Mutating a nanobody against a DUF1273 family protein

The target is a DUF1273 family protein from Eubacteriales: MKDMKTVCVTGPREIPKNKIEYVRQELQREIEQAIADGFTRFLSSMSNNVDLDFAAIVAKKKKQYPELYVEAVIPYSDRVKSKDKRFQELMPQCSGVKVISNERDRDCYFARNRYLVEKSERVIAVSDGKQKSDAAQTLRMAAAKGLELRIIDISDERIE

The starting binder is a nanobody, numbered sequentially along its chain: EVQLQASGGGLVQAGGSLRLSCAASGRTSSIAAMAWFRQAPGKEREFVTAIILILDITSYTDSVKGRFTISRDNAKNTVYLEMNSLKPEDTAVYYCATGTDKQNYRLGIESSYDYWGQGTQVTVSS

A model of the two together, with the target as the first chain:
Amino acid sequence: MKDMKTVCVTGPREIPKNKIEYVRQELQREIEQAIADGFTRFLSSMSNNVDLDFAAIVAKKKKQYPELYVEAVIPYSDRVKSKDKRFQELMPQCSGVKVISNERDRDCYFARNRYLVEKSERVIAVSDGKQKSDAAQTLRMAAAKGLELRIIDISDERIE
Amino acid sequence: EVQLQASGGGLVQAGGSLRLSCAASGRTSSIAAMAWFRQAPGKEREFVTAIILILDITSYTDSVKGRFTISRDNAKNTVYLEMNSLKPEDTAVYYCATGTDKQNYRLGIESSYDYWGQGTQVTVSS
């Protein structure tokens, strides 16, 4: 566990409908690159569609690369009982679960983002250009720690 | 083919302040990140600070945190380095650099930057 090259994902709550497929293609490309670069531990908060798409792609890649470790990073205990259909389908496919806090409070989300950055050497980030978001917070923390940043920019209208 | 011109260096007493500028020209739309590196006499060139143009995300080497601030103007072709509480150890030639990779950012790594300025001398007297 401690010796595994580790990458995490972050992204906005919502992806514009016309960019959903682009984001999925870019996540797959970045995951394939991480595997080629020797990464074996993949961290996802399992909260928004970017997180879930990331986990789903890695889970499929485990068929070819059995050593891959998908870790769900959950901000508080009761979150594991989420009724979200994709969450419930993907959680059994995760290799492990880290629960950050026993209680839902204001600090659990920041602590979740800190855990992602502290455990990782690389961050794959989908950015819509919004300055105040969990994704921007995670990127700023990662930059301050000197992590490699891989940014999928969806703020550029030319992508559409 | 980005051209970079660094300026603003000079001689200052310990505890003093300087503001460096780095103006970019040429194919500036390709710029993804801008950085400052420095090289003291007899030492290897080292990372000081960088800014990623997306979201203006910044990173600083530990020895300058709280004393140096990187920023850029609204035109996005010029970056500044505000240097406060200067120490003799800050004496160096300061180089600005730009990276053009809009997807992969390794801010403290020299090979991540494609274009380099000539440098500007900063001398801090005790």

All structures and outcomes here are computed rather than measured, with each mutation's effect inferred from how a model rates the predicted interface.

The first step, S59Y in CDR2, gives a large predicted loss. The binder's Ser59 lies against target Ala143 and hydrogen bonds to its backbone. Tyrosine spreads over Ala143, Ala144 and Gly146 but loses that bond, suggesting that a short, well-placed hydroxyl is worth more here than broader contact. The starting design remains the parent, the best design so far, on which the next mutation is made.

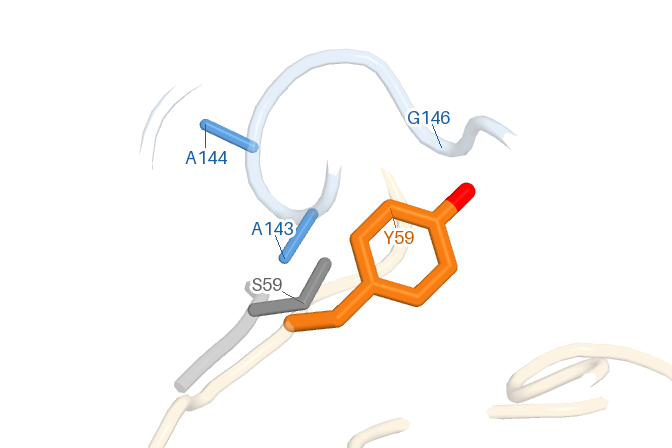
S59Y beside target Ala143, Ala144 and Gly146, with the old side chain in gray, the new one in orange and target residues in blue. Here and below, any dashes link polar atoms that lie close in one sampled model; a bond that most other predictions lack is treated as absent in the text.

Y105V, in CDR3, is strongly disfavored by the calculation. The binder's Tyr105 pairs its backbone with that of target Leu149 and rests against Leu149 and Ile151, both strand residues. With valine, the model cannot place the binder reliably. A short side chain probably covers too little of this hydrophobic patch, and Tyr105 stays.

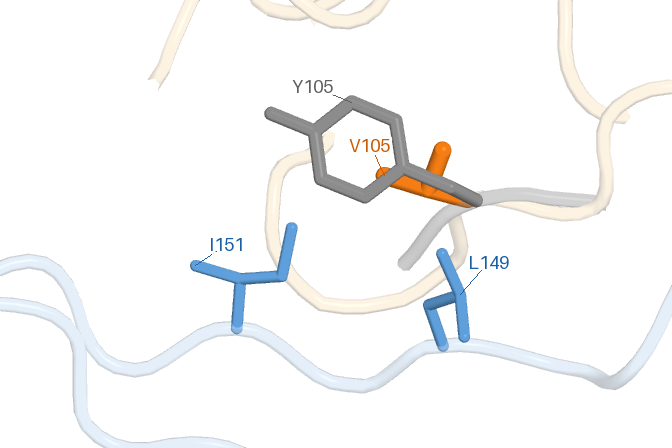
Y105V with target Leu149 and Ile151.

With R106N, the ranking is essentially unchanged. Arginine and asparagine at this CDR3 position both lie against target Glu148. Although arginine beside glutamate might suggest a salt bridge, none is modelled, and the positive charge appears to add little. The parent keeps Arg106.

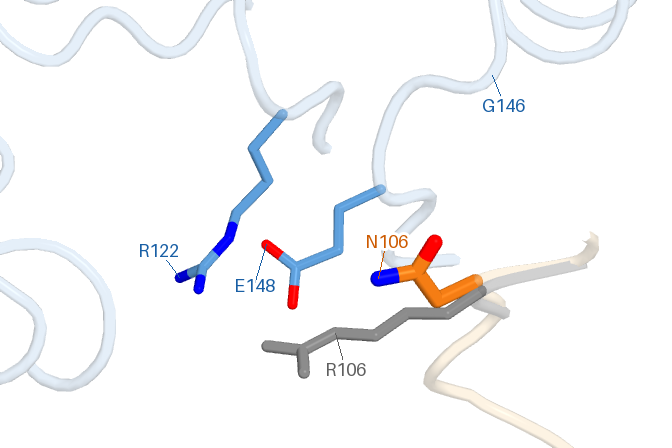
R106N near target Arg122, Gly146 and Glu148.

Y105M ranks lower than the parent. Methionine preserves the backbone bond to target Leu149 but loses tyrosine's side-chain contact with Leu149 and Ile151. Nearby, the binder's Asn104 leaves target Arg150, and backbone pairing with Ile151 passes from binder Gln103 to Lys102, which also gains a salt bridge to target Asp153. Taken with valine, this suggests that the patch needs a broad ring as well as hydrophobicity.

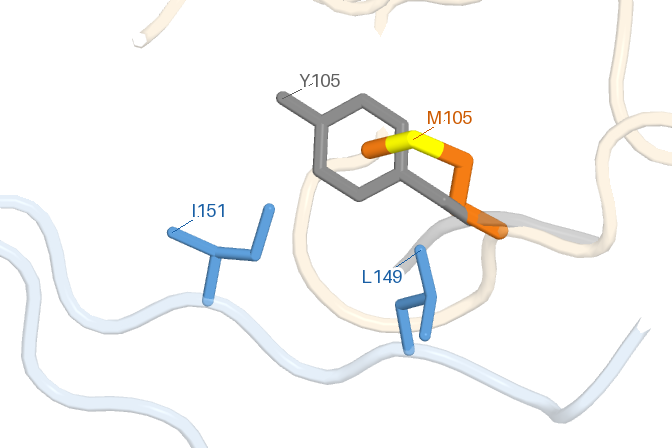
Y105M with target Leu149 and Ile151.

T58Y makes the nanobody much less likely to bind, by the model. Threonine and tyrosine at this CDR2 position both only graze target Ala143, so direct contact does not explain the result. The binder's Leu55, however, loses its packing against target Gln131 and Ala136, while gaining a backbone bond to Gln131. The larger residue may unsettle the loop, and Thr58 is retained.

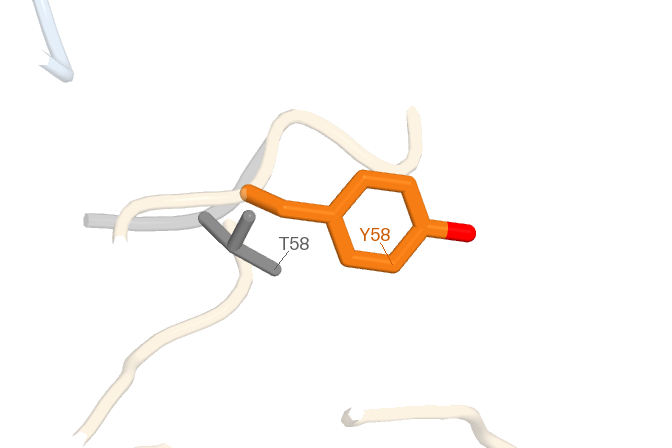
T58Y, with no target residue close enough to be drawn.

A large predicted loss follows from L55A. In the parent, this CDR2 leucine reaches Gly129 and Gln131 in a target loop and Ala136 in a helix, whereas alanine reaches only Gly129. New contacts form nearby, including a hydrogen bond from binder Asp56 to target Gln131, but they apparently cannot make up for the space left unfilled.

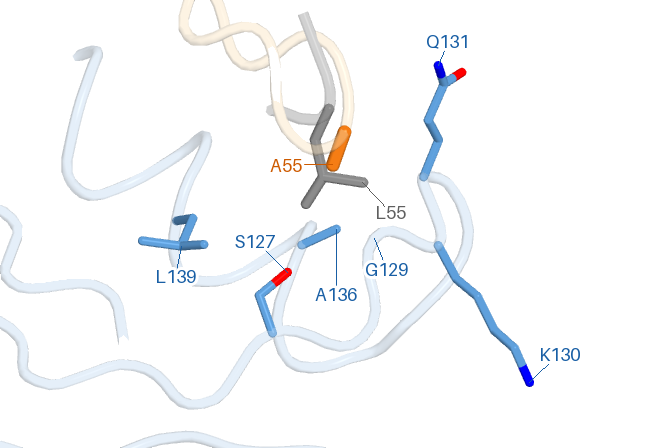
L55A among target residues including Gly129, Gln131 and Ala136.

L107I, in CDR3, ranks far lower. The binder's Leu107 only brushes target Ala143, and isoleucine actually sits more firmly against it, so the contacts do not account for the loss. Isoleucine branches closer to the backbone and may fit the loop's shape less well. Leucine stays.

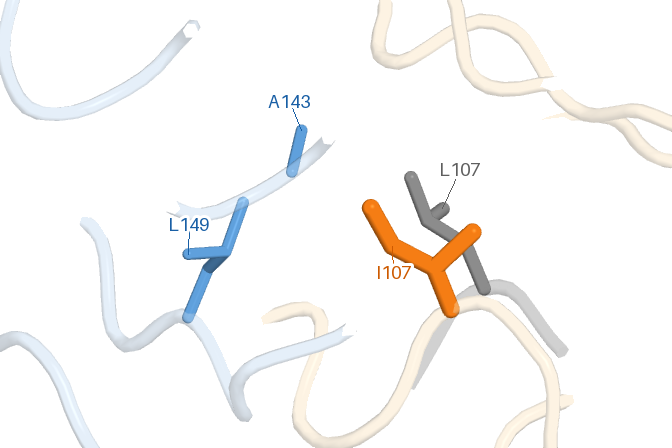
L107I near target Ala143 and Leu149.

The calculation favors Q103R. In the parent, Gln103 of CDR3 hydrogen bonds to target Glu26 and Arg29 and pairs its backbone with target Ile151. Arginine keeps the pairing, adds a further bond to the Ile151 backbone, lies against that residue, and forms salt bridges with Glu26 and Glu30 on the target's helix. These attractions appear to outweigh the nearby like charge of Arg29. The Q103R design becomes the parent.

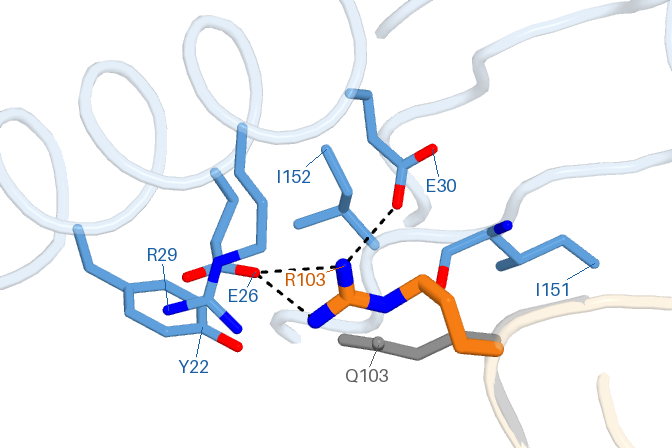
Q103R with target residues including Glu26, Arg29, Glu30 and Ile151.

On this new parent, L55S is heavily disfavored. The binder's Leu55 contacts target Gly129, Gln131 and Ala136, and its backbone now hydrogen bonds to target Arg140. With serine, no dependable arrangement of the complex emerges. As with alanine, the likely problem is the removal of nonpolar bulk, which a hydroxyl does not replace.

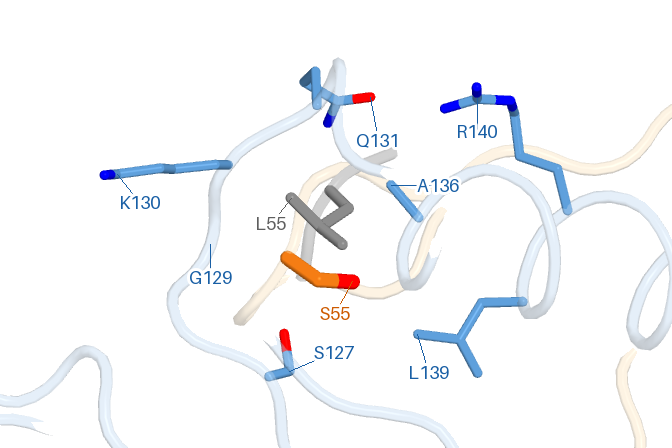
L55S among target residues including Gly129, Gln131, Ala136 and Arg140.

L107S also brings a large predicted loss. Serine gives up leucine's light touch on target Ala143, and the effects spread. The binder's Ser59 loses its bond to Ala143, Asn104 loses a bond to target Arg150, and Lys102 takes over from Arg103 in pairing with the target's Ile151 backbone. Leu107 may therefore help hold other binder residues in position.

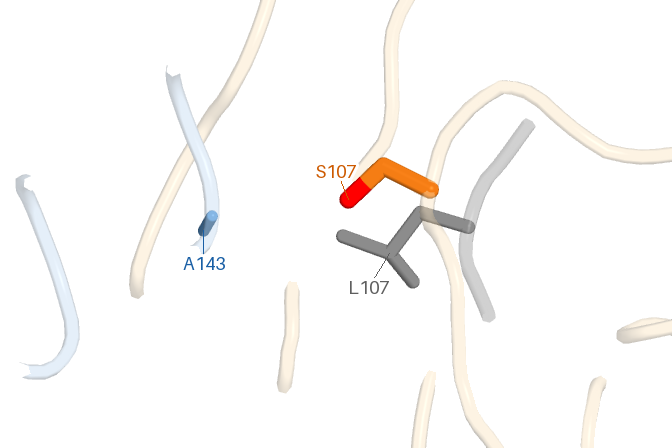
L107S beside target Ala143.

R103H is much less likely to bind than the parent, according to the model. Histidine keeps the hydrogen bonds to the backbone of target Ile151 but loses the packing there and the salt bridges to Glu26 and Glu30. It is shorter than arginine and mostly uncharged at neutral pH, so reach and charge both seem to matter. Arg103 is kept.

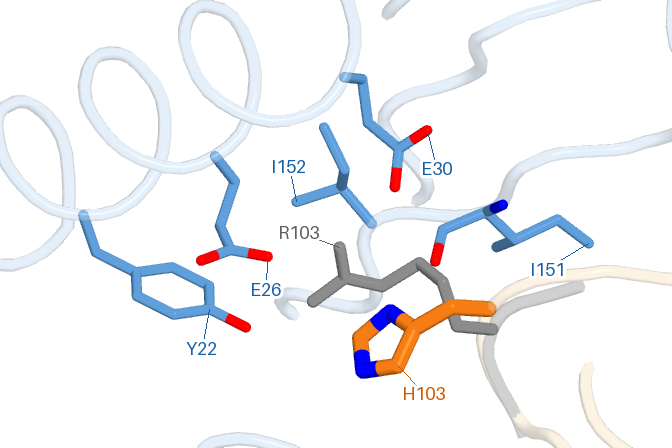
R103H with target residues including Glu26, Glu30 and Ile151.

The next step, I57W in CDR2, ranks far below the parent. The binder's Ile57 nestles against Leu139 and Arg140 on a target helix, where it can meet leucine and the nonpolar stem of arginine. The tryptophan variant yields no trustworthy model of the complex. Its double ring is plausibly too large for the site, and isoleucine remains.

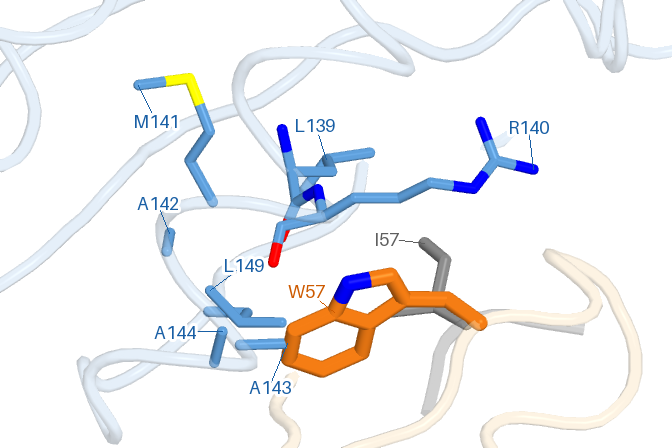
I57W laid onto the parent's pose, near target residues including Leu139, Arg140 and Ala143.

L107P is strongly disfavored. Proline makes closer contact with target Ala143 than leucine does, but backbone pairing with target Ile151 again moves from binder Arg103 to Lys102, and binder Asn104 loses its hold on target Arg150. Isoleucine, serine and proline all fare poorly whether they gain or lose contact, which points to a role for Leu107 in shaping CDR3.

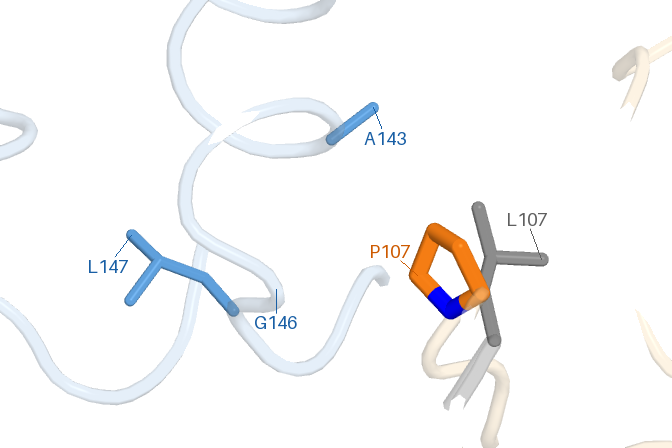
L107P near target Ala143, Gly146 and Leu147.

K102E, in CDR3, produces a predicted loss. Lysine and glutamate both make only glancing contact with target Ile151, so the contacts offer no clear cause. Placing a negative charge near a target strand that carries Asp153 could be unfavorable, though this is conjecture. The parent retains Lys102.

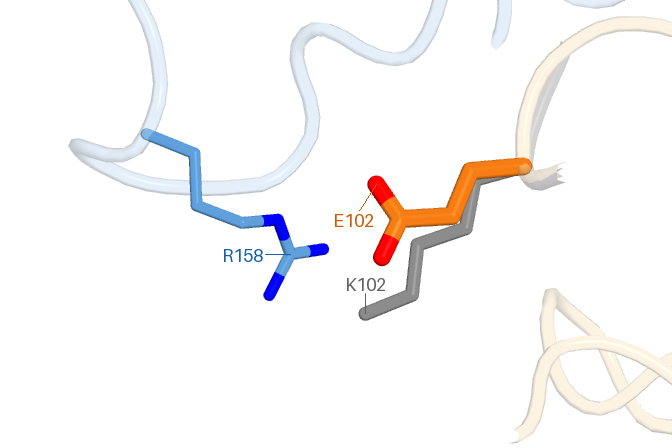
K102E near target Arg158.

With N104P, the design ranks far lower. The binder's Asn104 lies along target Arg150 and hydrogen bonds to it. Proline touches Glu148 and Arg150 but makes no such bond, and the nanobody shifts on the target. Binder Arg103 loses its Glu26 salt bridge and its backbone pairing with Ile151, while Tyr105 slips off Ile151. Proline's constrained backbone probably distorts the segment that runs along the target strand.

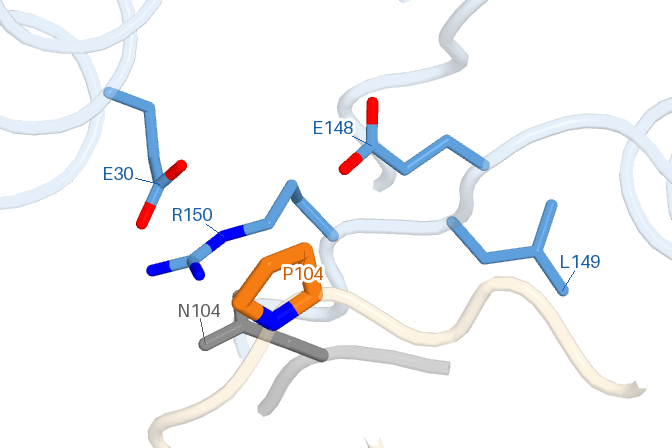
N104P with target Glu30, Glu148, Leu149 and Arg150.

I54L, in CDR2, gives a predicted gain. Isoleucine in the parent and leucine in the variant both rest against target Asp153, so the contacts do not reveal why. Moving the branch away from the backbone may ease the fit or the loop's conformation. The mutation is carried forward, and the parent now contains Q103R and I54L.

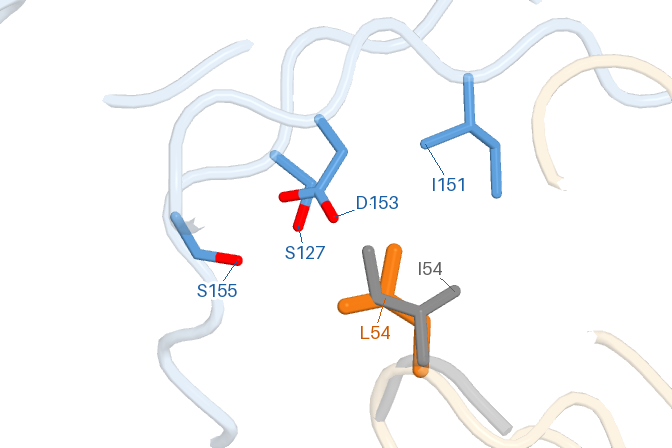
I54L near target Ser127, Ile151, Asp153 and Ser155.

The calculation strongly disfavors L55Y. In this parent, the binder's Leu55 fits against target Gly129, Lys130, Gln131 and Ala136, with its backbone bonded to Arg140. Tyrosine trades these for contact with Ser127 and Ile151 and a hydrogen bond to Asp153, while binder Leu54 loses its contact with Asp153. Since smaller residues also rank far lower, the site seems to select for leucine's size and shape.

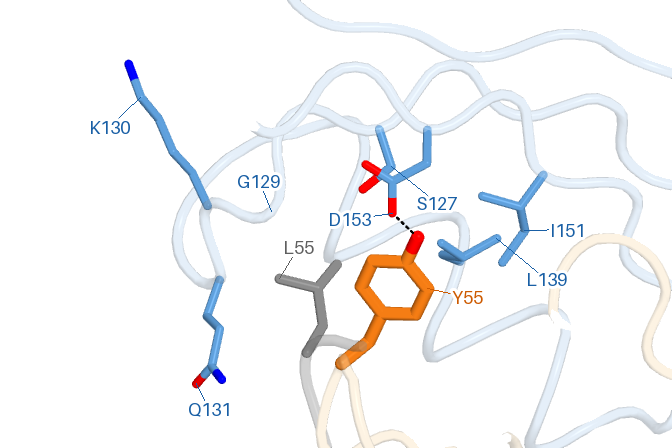
L55Y among target residues including Ser127, Gly129, Gln131, Ile151 and Asp153.

G108H, in CDR3, makes the nanobody more likely to bind, by the model. Glycine has no consistent contact with the target, whereas histidine reaches Gly146 in a target loop. Binder Arg103 also gains packing against target Ile151 and Ile152. The added side chain may both extend the interface and steady CDR3, and it is kept.

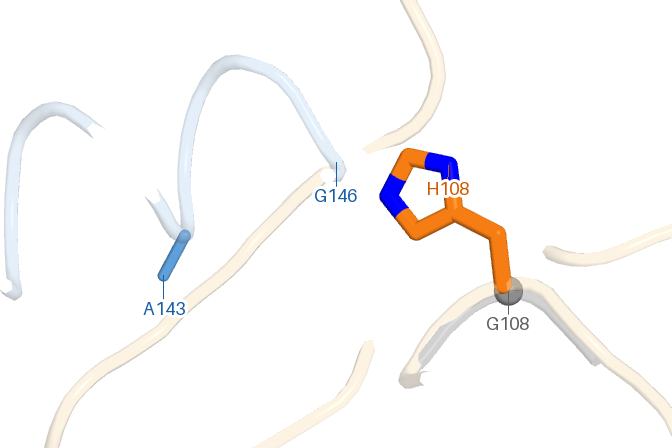
G108H beside target Ala143 and Gly146.

The best design combines I54L, Q103R and G108H. It ranks far higher than the start, and its interface is predicted with confidence.

Its sequence is: EVQLQASGGGLVQAGGSLRLSCAASGRTSSIAAMAWFRQAPGKEREFVTAIILLLDITSYTDSVKGRFTISRDNAKNTVYLEMNSLKPEDTAVYYCATGTDKRNYRLHIESSYDYWGQGTQVTVSS

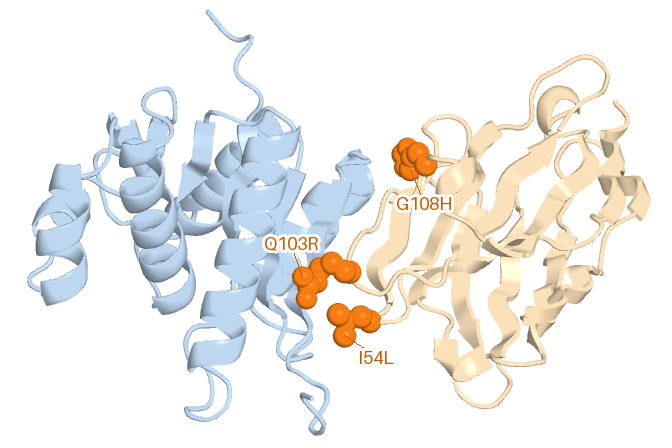
The whole final complex, with the target in pale blue, the binder in pale orange and the side chains that differ from the start as orange spheres.

Against this target, the predictions favor a CDR3 that runs along the strand from Glu148 to Ile152, with binder positions 103 and 105 pairing their backbones with target Ile151 and Leu149. Position 103 does best with a long, positive side chain that reaches target Glu26 and Glu30, and position 105 with an aromatic ring over Leu149 and Ile151. Between them, the binder's Asn104 supplies polar contact, bonding to target Glu148 in the final model. Histidine at 108 adds contact with target Gly146, while position 106 accepts arginine or asparagine about equally.

In CDR2, the predictions favor medium-sized aliphatic side chains: Leu54 against target Asp153, Leu55 against the loop from Gly129 to Gln131, and Ile57 against Leu139 and Arg140. The binder's small, polar Ser59 completes the set by bonding to the backbone of target Ala143.

The calculations argue against large aromatic residues at binder positions 55, 57, 58 and 59, small residues at 55, loss of the ring at 105, histidine at 103, glutamate at 102 and proline at 104. They also favor leaving the binder's Leu107 in place: it hardly meets the target, yet every replacement tried brings a large predicted loss.